Mutations in a minibinder directed at a UPF0033 domain

A phenylalanine stood out on the helical face of the target, a UPF0033 domain-containing protein from Pseudomonadota, amid small, aliphatic and polar side chains. The 78-residue binder met this face mainly through its first and second helices. All structures and binding outcomes described here were computed, and none was measured.

Target sequence: MSDNEQDISVIGSSCPVPLIKLSQAVAEMAQGETLTITGDDPIFEVGVRDFCEANGHEILDVKVHAGGRIEIHIKV

Starting binder sequence: SNLSAAGKITLLKNNARTIIRVLLEAGDDDVEMIIENMLEYRDGQGVEMSDADLERFVREEHARIAKEVAAEQAAANQ

A model of the two together, with the target as the first chain:
């Protein structure tokens, strides 16, 4: 039952803020739960991929939108 | 599903390492800004880590990762 998926926007924020907010969200999640985080910082996707690799989270999907917005779906 | 005290420290450390690397790769070496943000994160998340331990961790990892990034960038230019 995965009704508690989070959807976080960090559009307009630059490193380290997006990774701090991602870490805060992950700290409150159970293993196997998912979240979506959206940002537009030029190093946002690289940062999220590195965070997930370091902590063993799975990237389920990456959607690229106009204006440099990148939407990343993560399983904790 | 809440992290243990040790798990919170591990998550803080992994997050700090990631932030350090991403900023260094982007040419930003402001370690003091990273320390300030990690202290705020620690306080907000209730991580049991002293100021001295957190500052030392970030400074030591910043220096180590700076060497790694410089070596990687030099290799990419060959």
């Amino acid at each position: 039952m995965s009704d508690n998926e989070q959807d976080i926007s960090v559009i307009g924020s630059s490193c380290p803020v997006p990774l701090i907010k991602l870490s805060q969200a992950v700290a409150e999640m159970a293993q196997g739960e998912t979240l979506t985080i959206t940002g537009d910082d030029p190093i946002f996707e690289v940062g999220v991929r590195d965070f997930c690799e370091a902590n063993g989270h799975e990237i389920l999907d990456v959607k690229v939108h106009a204006g440099g917005r990148i939407e990343i779906h993560i399983k904790v | 599903s809440n992290l243990s005290a040790a798990g919170k420290i591990t998550l803080l450390k992994n997050n700090a390492r990631t932030i350090i690397r991403v900023l260094l790769e982007a040419g930003d070496d402001d370690v003091e800004m990273i320390i300030e943000n990690m202290l705020e994160y620690r306080d907000g998340q209730g991580v049991e880590m002293s100021d001295a331990d957190l500052e030392r961790f970030v400074r030591e990892e910043h220096a180590r990762i700076a060497k790694e990034v410089a070596a990687e960038q030099a290799a990419a230019n060959q």

Mutations refer to the binder. Each design was made from, and compared with, the current lead, initially the starting sequence.

The first design combined N14K and L23V in the first helix. N14 had hydrogen-bonded to target N55, and L23 had rested against target C15. Predicted affinity decreased sharply. K14 bonded to the backbone of target A54 instead, V23 still reached C15, and binder Y41 lost its hydrogen bond to target S23. Either mutation could have disturbed the fit, and neither was kept.

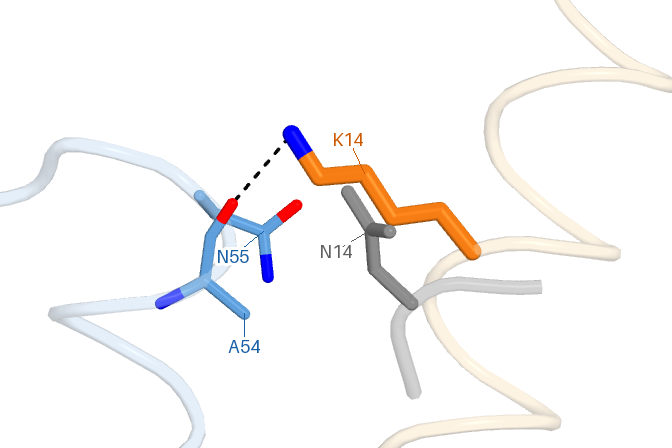
N14K beside target A54 and N55, with the old side chain in gray, the new one in orange and target residues in blue. Each close-up shows one of several predicted models, with close polar atoms joined by dashes; the text goes by what most predictions agree on, which may be fewer bonds.

L11K and R21Q also lay in the first helix, where L11 had packed against target A27 and F51 and R21 had only grazed target D50. The pair was predicted to be severely damaging, and no reliable binding arrangement emerged. Placing a charge against a nonpolar patch was the likelier cause, although R21Q also removed a positive charge near D50.

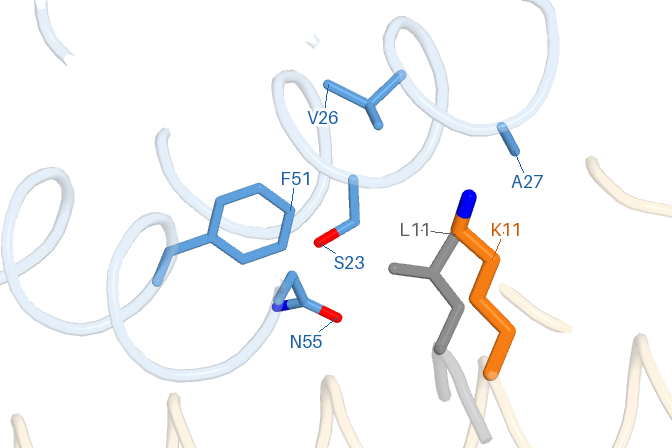
L11K with target S23, V26, A27, F51 and N55.

T18V and E25L replaced a threonine lying on target D50 and F51 and a glutamate close to the similarly charged D50. This design was predicted to be advantageous and became the current lead. V18 kept the threonine's contacts and added target L19 and G47, while L25 only brushed target I43. Relief of charge repulsion and better nonpolar packing were both plausible explanations.

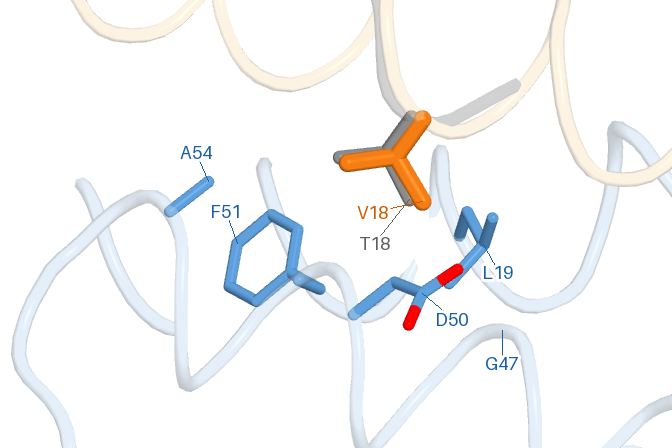
T18V with target L19, G47, D50, F51 and A54.

I19V and L23N altered neighboring turns of the first helix. I19 had covered target C15, P16 and L19, and L23 had touched C15. A large decrease in predicted affinity followed. The shorter V19 no longer reached C15, whereas N23 did but brought a polar amide to it, and binder L11 lost target F51. Thinner nonpolar cover around C15 probably contributed.

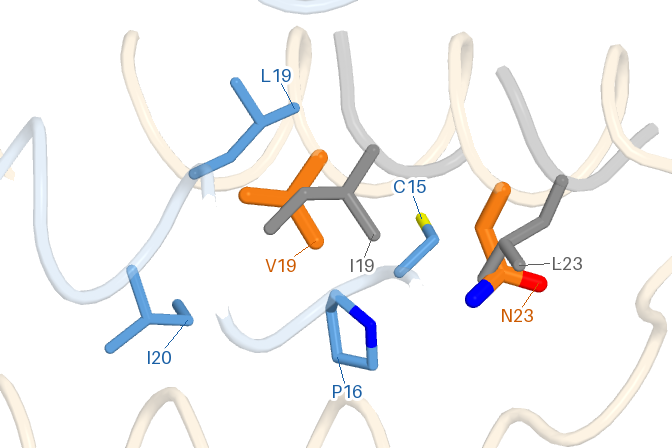
I19V and L23N with target C15, P16, L19 and I20.

Next came L3R, in the N-terminal loop, and N15D, in the first helix. L3 had touched target A27, while N15 had bonded to the backbone of target L19 and packed against L19, S23 and F51. Predicted affinity fell steeply. R3 found no lasting partner, and D15 retained only a hydrogen bond to S23. Aspartate cannot ordinarily donate to a backbone carbonyl, and its charge likely suited these nonpolar surroundings poorly.

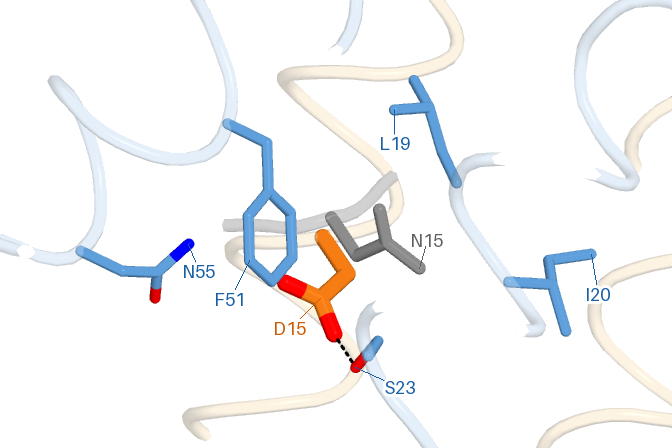
N15D with target L19, I20, S23, F51 and N55.

N2I and I19W changed a loop asparagine bonded to the backbone of target M29 and the isoleucine over target C15, P16 and L19. The combination was predicted to be highly damaging. The binder could not be placed with confidence, perhaps because tryptophan was too bulky for that space, although isoleucine at position 2 also lacked a hydrogen-bonding side chain.

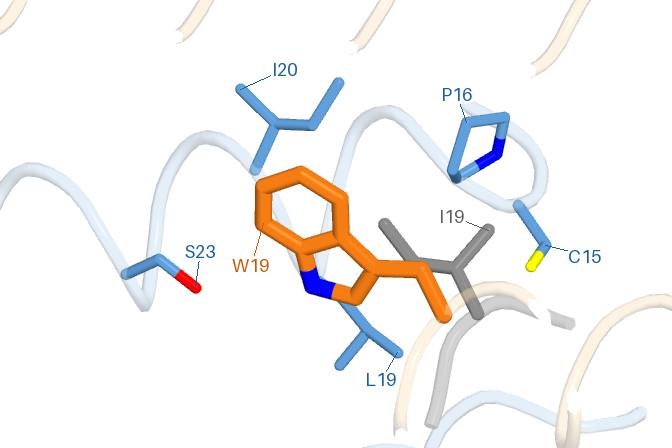
I19W with target C15, P16, L19, I20 and S23.

L11I was paired with Y41H in the second helix. L11 had contacted target A27 and F51, and Y41 had lain across target S23 and Q24, hydrogen-bonding to S23. Predicted affinity dropped greatly. I11 merely skimmed target S23 and N55, and H41 shifted to target I20. Isoleucine branches nearer the backbone than leucine and may have lacked the shape to reach F51, though both sites had lost their original contacts.

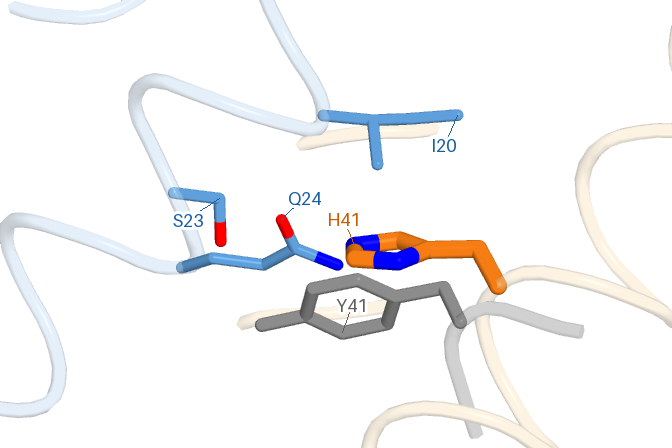
Y41H with target I20, S23 and Q24.

N14S and Y41N shortened two side chains: N14 had touched target A54 and bonded to N55, and Y41 had engaged target S23 and Q24. The mutations were predicted to be tolerated, leaving the current lead in place. S14 preserved the bond to N55, N41 touched target I20, and binder Q45 picked up a hydrogen bond to S23. The tyrosine thus appeared replaceable, which cast more suspicion on L11I in the preceding design.

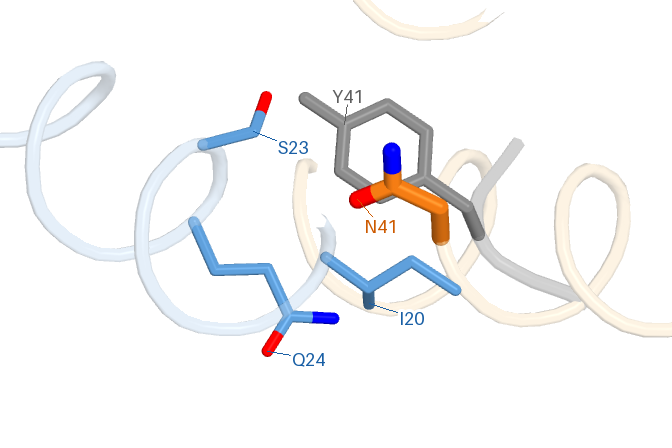
Y41N with target I20, S23 and Q24.

In the second helix, N37H and M38L replaced an asparagine packed on target P16 and I20 and a methionine with no persistent target contact. Predicted affinity increased, and both were carried forward. H37 lay against P16, L38 grazed I20, and binder I19 and Y41 gained contact with I20. Closer packing around that isoleucine may have helped, but the mutations' contributions could not be separated here.

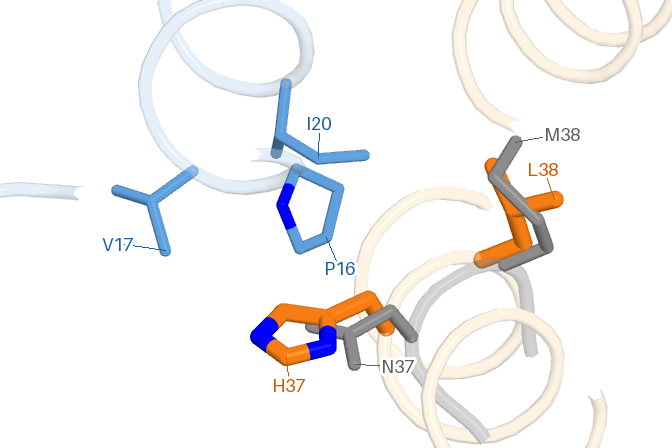
N37H and M38L with target P16, V17 and I20.

L11F and M33I involved the leucine on target A27 and F51 and a second-helix methionine on target P16. They were predicted to be damaging. F11 spread across target S23, V26, A27, F51 and N55, but I33 lost P16, and the hydrogen bonds from binder N14 to N55 and from N15 to the target L19 backbone disappeared. The larger ring may have displaced its neighbors, or the uncovering of P16 may have outweighed the added packing.

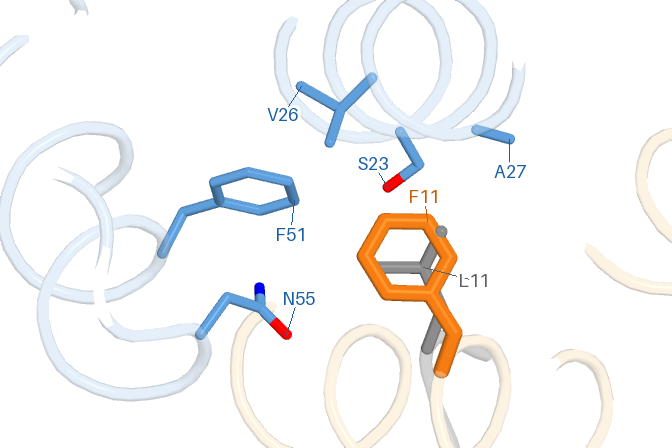
L11F with target S23, V26, A27, F51 and N55.

N15L and L25R followed in the first helix. N15 had bonded to the backbone of target L19 and packed on L19 and F51, whereas L25 had no stable partner in the current lead. The pair was predicted to be advantageous and was adopted. L15 gave up the hydrogen bond but nestled among target L19, I20, S23 and F51, and R25 lightly touched target D50. Filling a largely nonpolar hollow and placing a positive charge near the aspartate could each have helped.

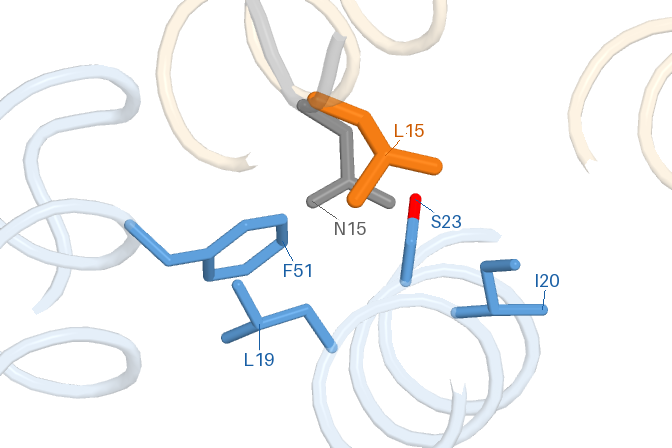
N15L with target L19, I20, S23 and F51.

V18T and V22A changed first-helix valines, the former on target D50 and F51 and the latter on target I43. Predicted affinity was essentially unchanged, and the current lead stood. T18, similar in shape to valine, held both contacts and added target L19, while A22 made only glancing contact with target C15 and I43. Close packing on I43 therefore seemed dispensable.

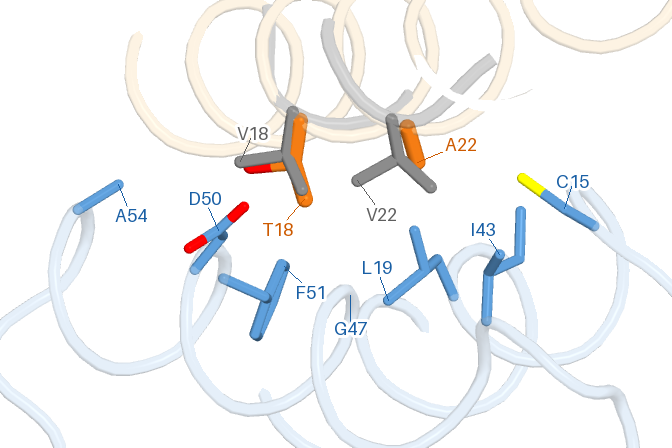
V18T and V22A with target C15, L19, I43, G47, D50, F51 and A54.

M33E and Y41R introduced charges into the second helix, where M33 had covered target P16 and Y41 had contacted target S23 and Q24. Predicted affinity decreased. E33 made no sustained contact, and R41 retained only Q24. Because asparagine had been tolerated at position 41, and both replacements of M33 had left P16 in unfavorable designs, loss of the methionine was a reasonable suspect, though arginine could have carried its own cost.

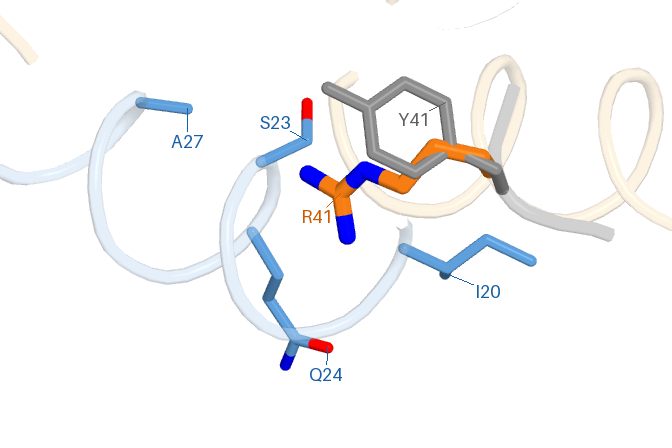
Y41R with target I20, S23, Q24 and A27.

L15H and L23K replaced the leucine among target L19, I20, S23 and F51 and the leucine on target C15. The design was predicted to be very damaging and yielded no dependable model of the complex. Both mutations put polar groups against mostly nonpolar surface, where the cost of shedding water was probably not repaid.

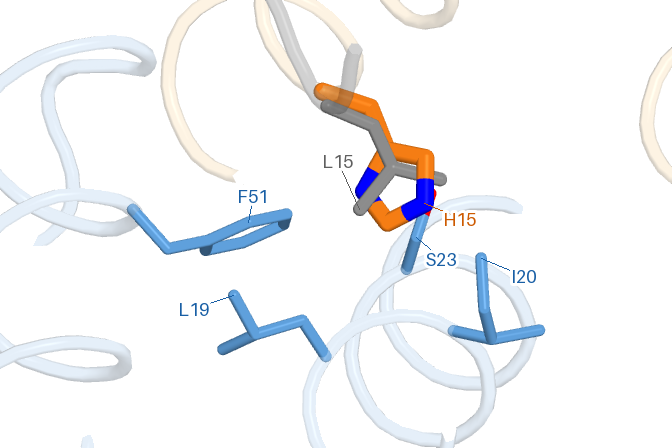
L15H with target L19, I20, S23 and F51.

V18T was then combined with R42K. V18 had packed on target D50 and F51, while R42, in the second helix, had no consistent target contact. These mutations were predicted to be tolerated but were not retained. T18 kept the same partners and K42 remained uninvolved, as might be expected of exchanges that conserved shape and charge, respectively.

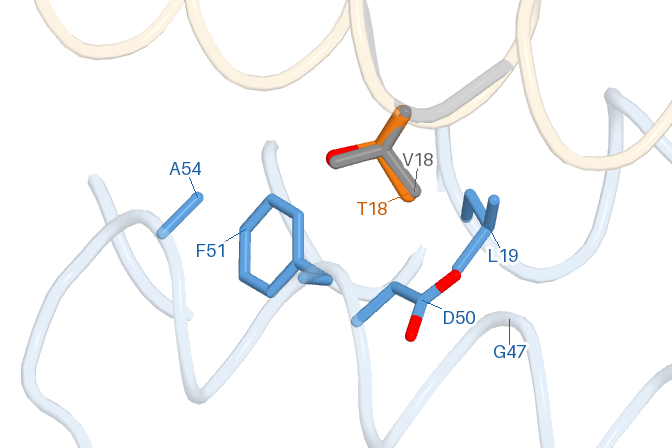
V18T with target L19, G47, D50, F51 and A54.

V18I and I19S changed adjacent residues that had rested on target D50 and F51 and on target P16 and L19, respectively. The result was a large loss of predicted affinity. I18 extended to target L19 and G47, but S19 scarcely reached C15, P16 or L19, and binder L15 lost F51. Removal of nonpolar bulk at position 19 was a likely cause, although crowding by I18 remained possible.

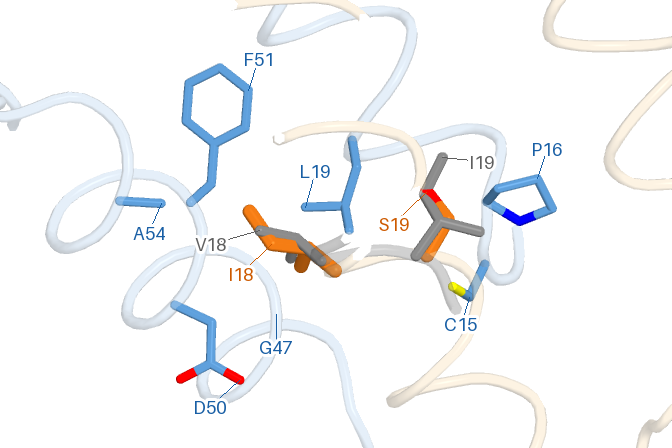
V18I and I19S with target C15, P16, L19, G47, D50, F51 and A54.

L3F and L15S replaced the loop leucine on target A27 and the helical leucine contacting target L19, I20, S23 and F51. This pair was predicted to be damaging. F3 added target V26 to its contact with A27, whereas S15 offered only a hydrogen bond to S23. The small serine probably left the hollow underfilled, a loss that extra packing at the edge did not appear to offset.

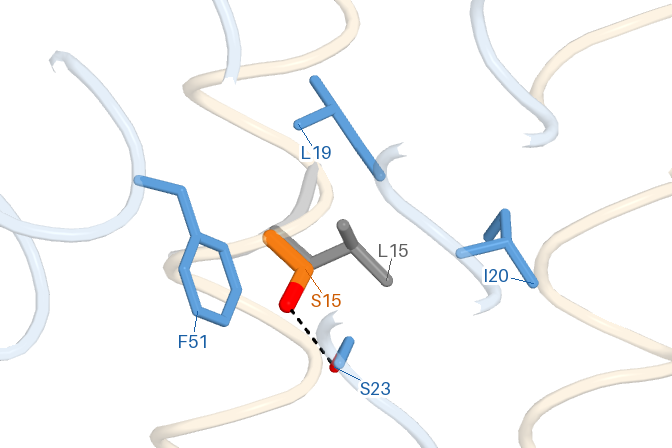
L15S with target L19, I20, S23 and F51.

V18T was also paired with L38M, changing the valine on target D50 and F51 and a leucine without a regular target contact. Predicted affinity stayed about level, and the current lead was kept. T18 preserved both contacts, and M38 made no lasting one. The repeated tolerance of V18T, and now of L38M, suggested that the earlier gains owed more to E25L and N37H, although these reversals were made in a later background.

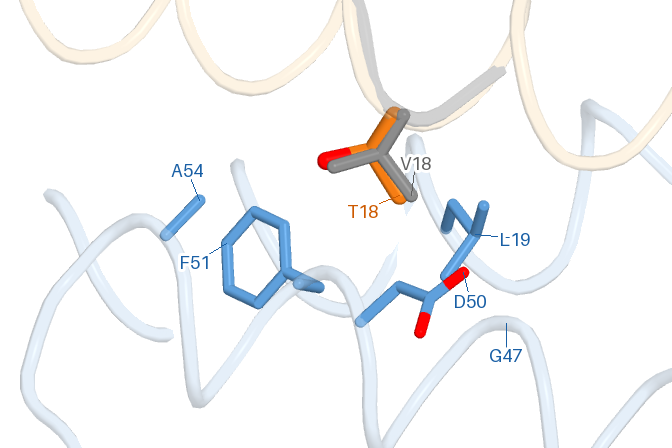
V18T with target L19, G47, D50, F51 and A54.

The best design overall carried N15L, T18V, E25R (by way of E25L), N37H and M38L. Its predicted affinity was far above that of the starting binder, and its interface was modelled with confidence.

Final binder sequence: SNLSAAGKITLLKNLARVIIRVLLRAGDDDVEMIIEHLLEYRDGQGVEMSDADLERFVREEHARIAKEVAAEQAAANQ

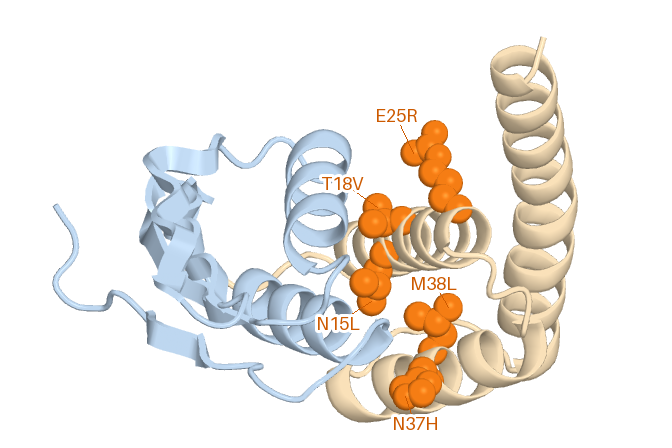
The whole final complex, with the target in pale blue, the binder in pale orange and side chains that differ from the start as orange spheres.

The predictions favored a stripe of medium-sized nonpolar side chains along the binder's first helix: L11 on target A27 and F51, L15 among target L19, I20, S23 and F51, I19 on target P16 and L19, and L23 on target C15. They also favored M33 and H37 near target P16, valine or threonine at position 18, a small hydrogen-bonding residue at position 14 facing target N55, and leucine or arginine over glutamate at position 25, near target D50. Binder positions 22, 38, 41 and 42 each accepted a substitution. Since mutations came in pairs, these assignments remained inferences. On that basis, the changes to avoid were charged or polar groups in the nonpolar stripe, shortening of I19, L23 or M33, and aromatic bulk or altered branching at positions 11 and 19.